Reading a nanobody interface, one mutation at a time

The target, a Cro/C1-type HTH DNA-binding domain-containing protein from Bacillales, is represented by this sequence: MRKVRCNLKAILEERGMEQKELAQITGIREATISELCRDINKMFPRTVIDKIADALQIDDINLLISIQDEKDGSRSE

The binder is a nanobody, and it starts as: QLQLVESGGGLVQAGGSMRLSCAASRNEGIIGMGWHRQAPGKQRELVAKIYYDLIFYADSVKGRFTISRDNTKNTVYLQMNSLKVEDTAVYYCAADVRNRLPAYWGQGTQVTVSS

The site on the target combines helical residues (I11, E14, R15, E21, Q24, I25, D54, A55, L56 and L63) with two loop segments, G16 to E18 and Q57 to D59. It mixes hydrophobic side chains with charged ones, most of them acidic. Numbering runs sequentially along each chain, without an antibody numbering scheme.

All structures and changes in binding described here are computed predictions, not experimental observations. Each round makes one mutation in the parent, meaning the best design so far, and compares the two.

What does L to H at position 54, in the binder's CDR2, do? Predicted binding stays about the same, and the parent is kept. Histidine rests against target I25 just as leucine does, so the ring seems an adequate substitute. Elsewhere, binder K49 gains a hydrogen bond to the backbone of target G16, while binder L46 loses touch with target E21 and binder R98 loses its salt bridge to target D59.

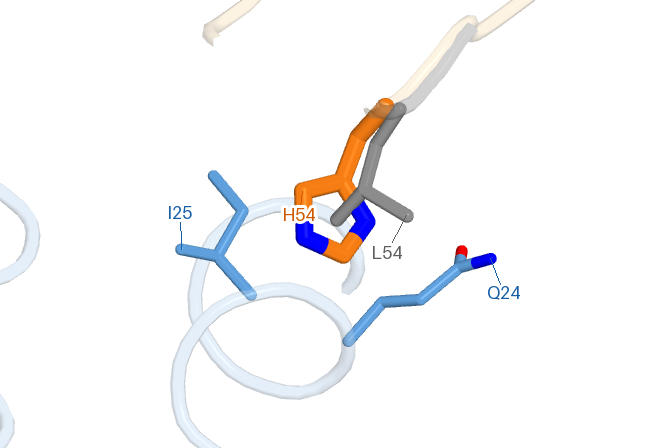
L to H at binder position 54, with the old side chain in gray, the new one in orange, and target Q24 and I25 in blue. Only one of the repeated predictions is pictured each time, with dashes for its possible hydrogen bonds; the text counts only contacts that most of the models share.

How does A to E at position 103, in CDR3, fare? The modelled interaction gets weaker, so alanine stays. Its backbone forms a hydrogen bond with the backbone of target E14, whereas glutamate lacks that bond and lies against target R15. Binder H36 also trades its hydrogen bond to target G16 for simple contact, and the salt bridge from binder R98 to target D59 goes. A longer, negative side chain near the acidic E14 may disturb the close approach of the two backbones.

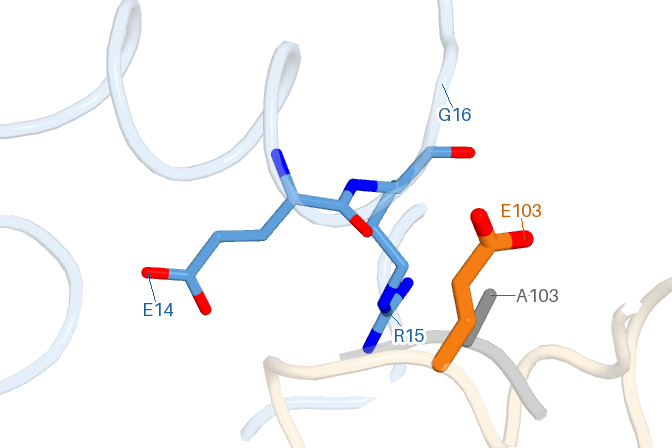
A to E at binder position 103, beside target E14, R15 and G16.

And L to D at position 54, back in CDR2? The predicted effect is negative, and the mutation is dropped. Leucine leans on target I25, but aspartate cannot be placed reliably, so its contacts are unknown. A short, charged group is plausibly a poor partner for isoleucine, which offers nothing to replace the water around a carboxylate.

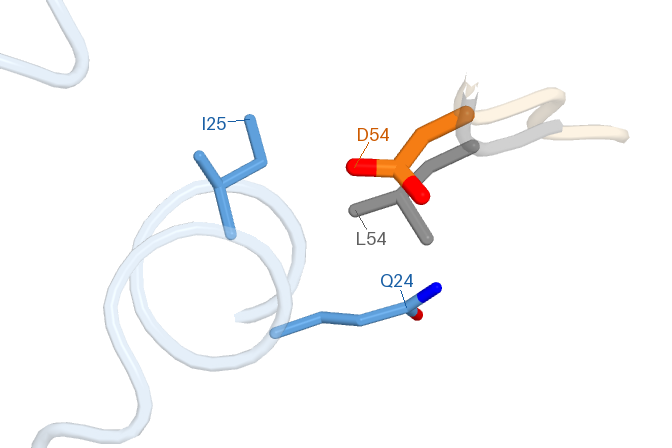
L to D at binder position 54, with target Q24 and I25.

What follows from Y to R at position 52, in the same loop? Predicted binding is stronger, and this variant becomes the parent. Tyrosine touches target A55 and hydrogen-bonds to the backbones of target D54 and A55. Arginine gives up the A55 contacts, keeps the bond to the D54 backbone and adds a salt bridge with that residue's side chain. Pairing opposite charges appears to be worth more here than the contacts surrendered.

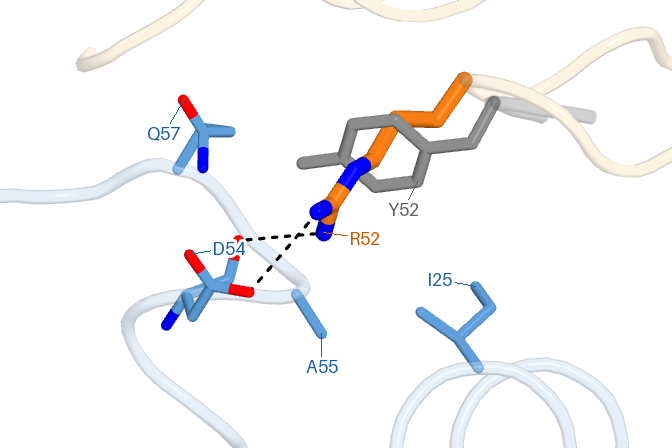
Y to R at binder position 52, among target I25, D54, A55 and Q57.

What happens with L to W at position 101, in CDR3? The modelled interaction gets much weaker, and leucine is retained. In the parent, its side chain nestles against target I11 and L63 while its backbone hydrogen-bonds to target R15. Tryptophan has no dependable position in the model. Its double ring may be too large for this hydrophobic patch, though there are no contacts to confirm that.

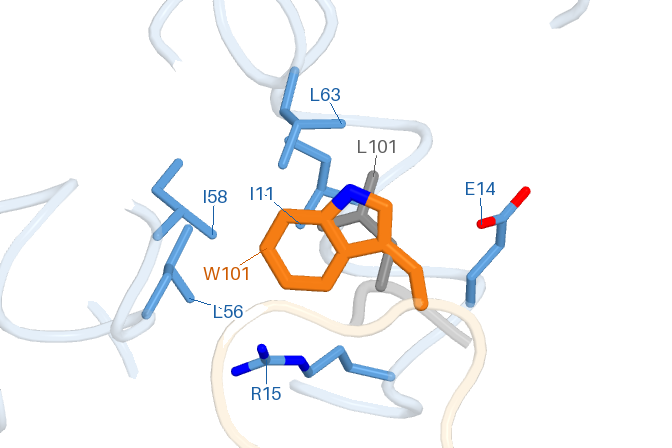
L to W at binder position 101, with target I11, E14, R15, L56, I58 and L63.

Does R to S at position 100, also in CDR3, matter? The predicted effect is about neutral, so the parent stands. Both residues hydrogen-bond to target R15 through their own backbone. That bond needs no particular side chain, which probably explains why arginine's length and charge are not missed.

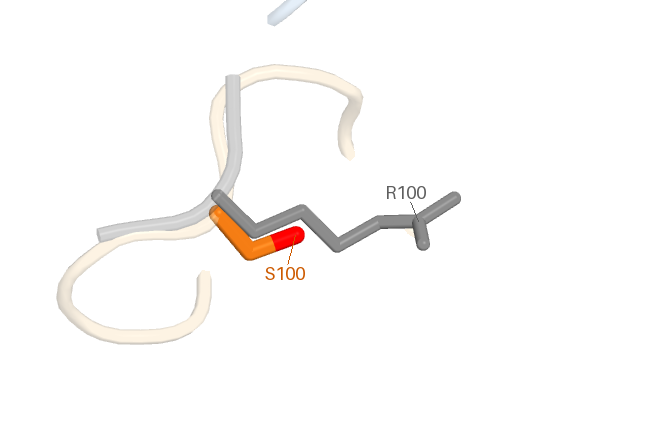
R to S at binder position 100, with no target residue near enough to draw.

What about L to I at position 54? Predicted binding is essentially unchanged, and the mutation is not carried forward. The two isomers differ in where they branch, but both meet target I25. This contact seems indifferent to that detail of shape.

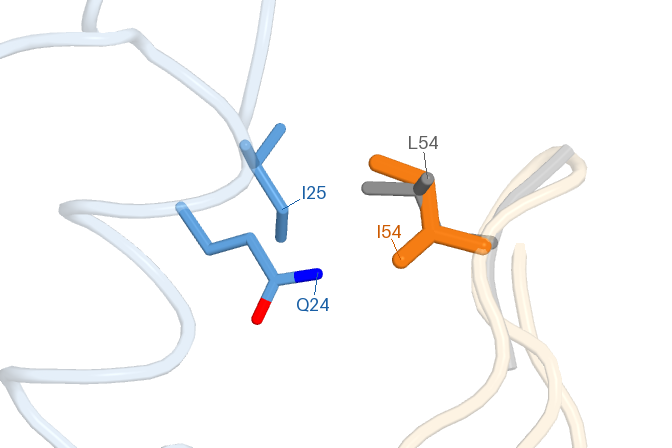
L to I at binder position 54, next to target Q24 and I25.

How does L to H at position 54 fare in the current parent, which carries R52? The modelled interaction gets stronger, and H54 joins the parent. Histidine again takes over leucine's contact with target I25, and the visible gain is nearby, where binder R52 now lies against target Q57. Histidine may help to position the arginine, which would explain why the same mutation is neutral alongside binder Y52. A mutation's value can depend on its neighbours.

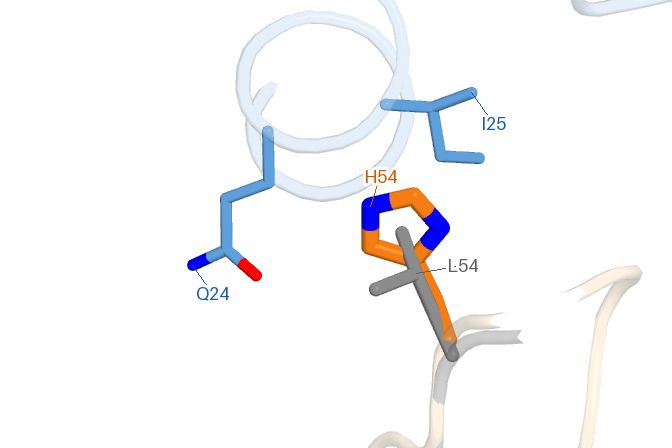
L to H at binder position 54, shown with target Q24 and I25.

What comes of L to I at position 101, in CDR3? The predicted effect is positive, so the parent now carries R52, H54 and I101. Isoleucine preserves leucine's contacts with target I11 and L63 and its backbone bond to target R15, and it also reaches target E14. Since the two side chains are the same size, the benefit probably comes from shape, with branching closer to the backbone suiting this surface.

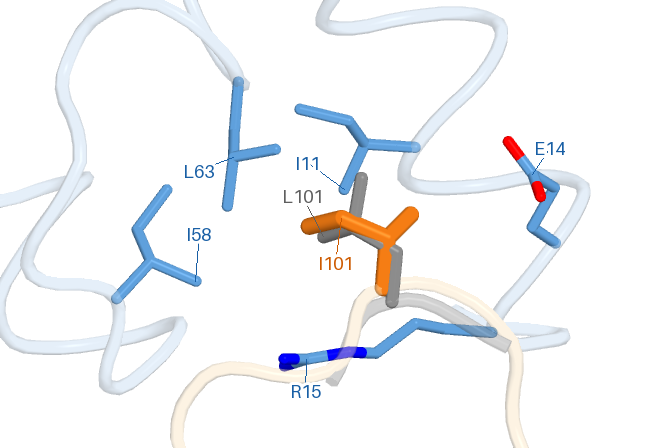
L to I at binder position 101, amid target I11, E14, R15, I58 and L63.

Where does F to R at position 56, in CDR2, lead? Predicted binding is far weaker, and phenylalanine stays. Its ring spreads across target E21, Q24 and I25. Arginine instead turns to target E18, forming salt bridges with it and E21, plus a hydrogen bond to the backbone of target G16.

Other residues shift too. Binder K49 gains a bond to the backbone of target R15 but loses its salt bridge to target E21, binder H36 loses its bond to target G16, and binder R52 leaves target Q57. Arginine thus seems to abandon useful packing while competing for partners the binder already has. New salt bridges have to be weighed against what they displace.

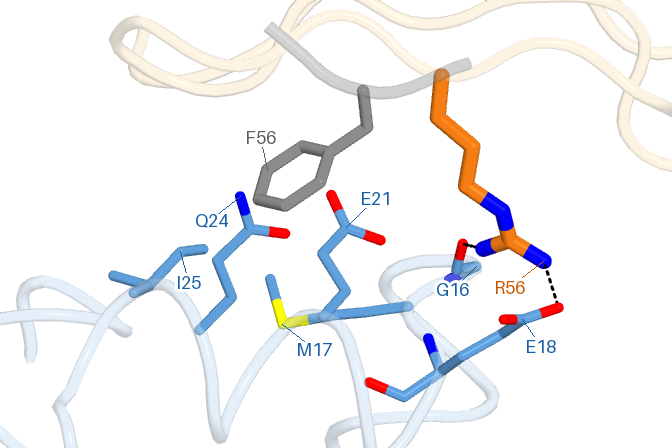
F to R at binder position 56, with target G16, M17, E18, E21, Q24 and I25.

What is the effect of D to Q at position 96, in CDR3? The modelled interaction holds roughly steady, leaving the parent as it is. Both side chains sit against target R15. Glutamine adds a hydrogen bond to that residue's backbone, and binder K49 adds one to the backbone of target G16. These bring no clear benefit, perhaps because polar groups must give up bonds with water to bond with each other.

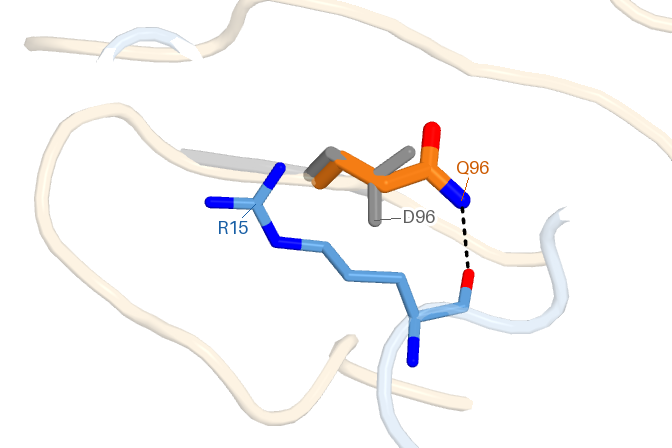
D to Q at binder position 96, beside target R15.

How does the design respond to I to F at position 101? The predicted effect is strongly negative, so isoleucine remains. Phenylalanine still touches target I11 and L63 and now presses on target R15 and I58, but it loses the contact with target E14. The backbones of binder positions 100 and 101 both lose their hydrogen bonds to R15.

That target arginine instead forms a salt bridge with binder D96 and a bond to the backbone of binder V97, while binder N99 meets target I58. Taken with the tryptophan result, this suggests that a bulky aromatic ring here forces a less favorable arrangement around CDR3.

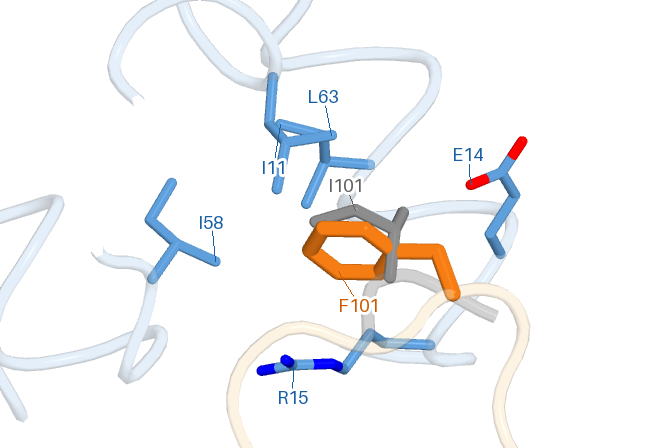
I to F at binder position 101, among target I11, E14, R15, I58 and L63.

What does Y to G at position 51, in CDR2, bring? Predicted binding is weaker, and the parent keeps its tyrosine. That side chain covers target M17 and I25 and hydrogen-bonds to target R15 and the backbone of target A55, whereas glycine makes no lasting contact. Binder F56 also comes away from target Q24 and I25, so the tyrosine may support the nearby ring as well. New contacts from binder L46, K49 and I55, to target E18, E21 and Q24 respectively, apparently fail to compensate.

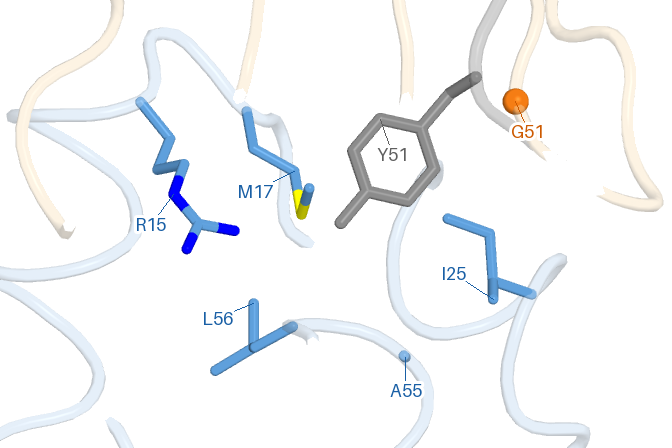
Y to G at binder position 51, with target R15, M17, I25, A55 and L56.

Does V to E at position 97, in CDR3, make a difference? Predicted binding hardly moves, and valine is kept. Either residue only grazes target R15. A negative charge might look attractive near an arginine, but no salt bridge forms, and the side chain is probably too peripheral to count.

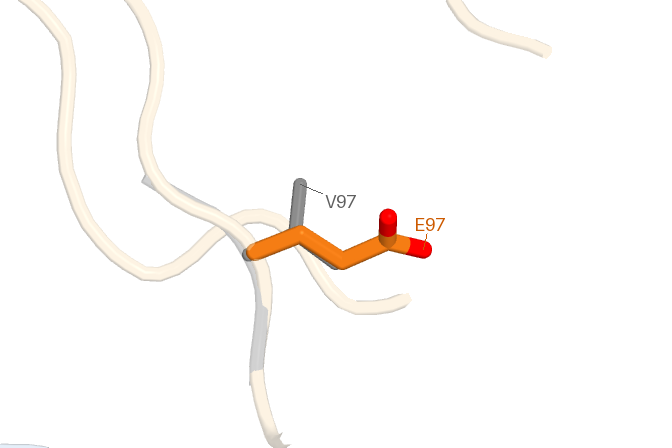
V to E at binder position 97, with no target residue close enough to appear.

And P to G at position 102, further along that loop? The modelled interaction gets weaker, so proline stays. Both residues merely brush target E14, and the contacts do not explain the result. One possibility is that proline's restricted backbone holds CDR3 in shape, while glycine allows flexibility that must be given up in the complex.

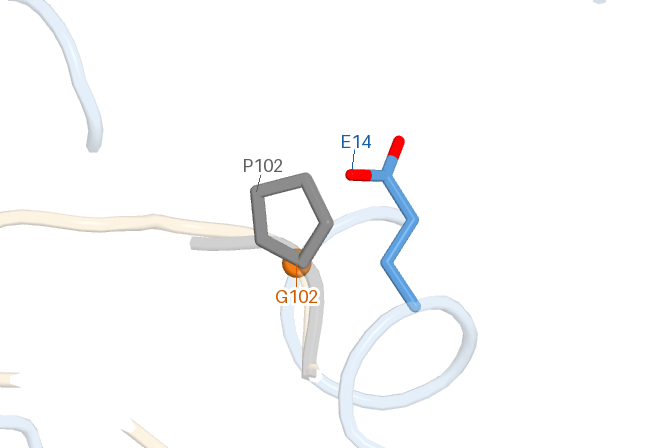
P to G at binder position 102, near target E14.

How does H to Y at position 54 compare with the parent? There is little predicted effect either way, and histidine is retained. Tyrosine maintains the packing against target I25 and adds a hydrogen bond to its backbone. The position appears to have room for a larger ring, though the extra bond yields no evident advantage.

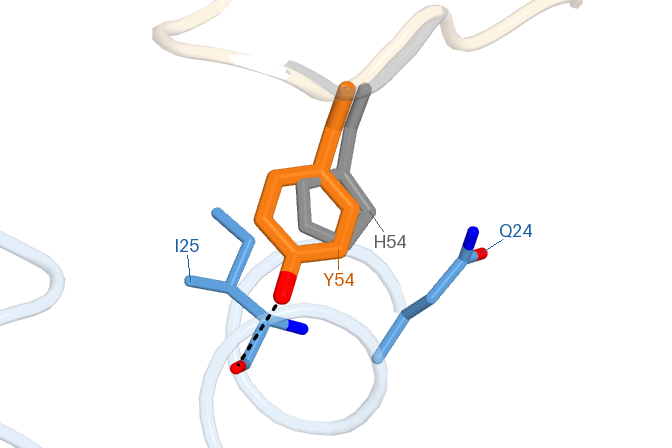
H to Y at binder position 54, alongside target Q24 and I25.

The best design of the series combines Y to R at position 52, L to H at position 54 and L to I at position 101. Its predicted binding is far stronger than that of the start, and its interface is modelled with confidence.

Its sequence is: QLQLVESGGGLVQAGGSMRLSCAASRNEGIIGMGWHRQAPGKQRELVAKIYRDHIFYADSVKGRFTISRDNTKNTVYLQMNSLKVEDTAVYYCAADVRNRIPAYWGQGTQVTVSS

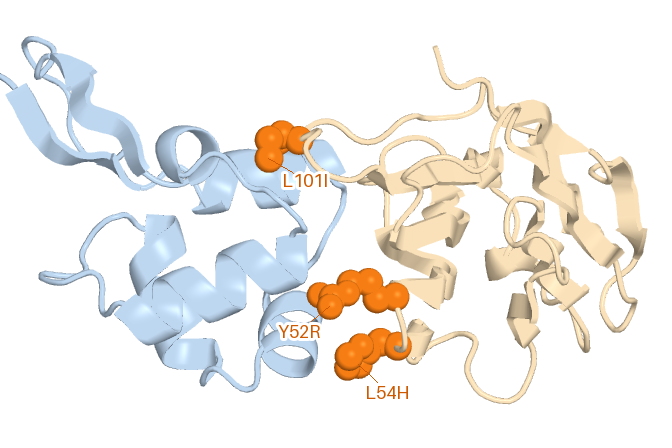
The whole final complex, with the target in pale blue, the binder in pale orange and the side chains that differ from the start as orange spheres.

So what does this target want from a binder? In CDR2, the predictions favor aromatic packing from binder Y51 and F56 over the surface around target I25, with the tyrosine supplying hydrogen bonds too. They favor arginine at binder position 52, where its positive charge meets target D54. Binder position 54 accepts several uncharged side chains that can lie against target I25, with histidine ahead of leucine once R52 is present and tyrosine about level with histidine.

In CDR3, they favor a compact, branched hydrophobic residue at binder position 101, facing target I11 and L63, and isoleucine is the best of those tried. They also favor keeping binder P102 and A103, probably to preserve the loop's backbone bonds to target E14 and R15. Binder positions 96, 97 and 100 each tolerate the one substitution tested. Binder R98 and N99 engage the target's Q57 to D59 loop, but their side-chain preferences are untested.

The changes to avoid, as modelled, are large aromatic rings at binder position 101, aspartate at 54, glutamate at 103, glycine at 51 or 102, and arginine in place of the ring at 56, even though it pairs with the target's acidic residues.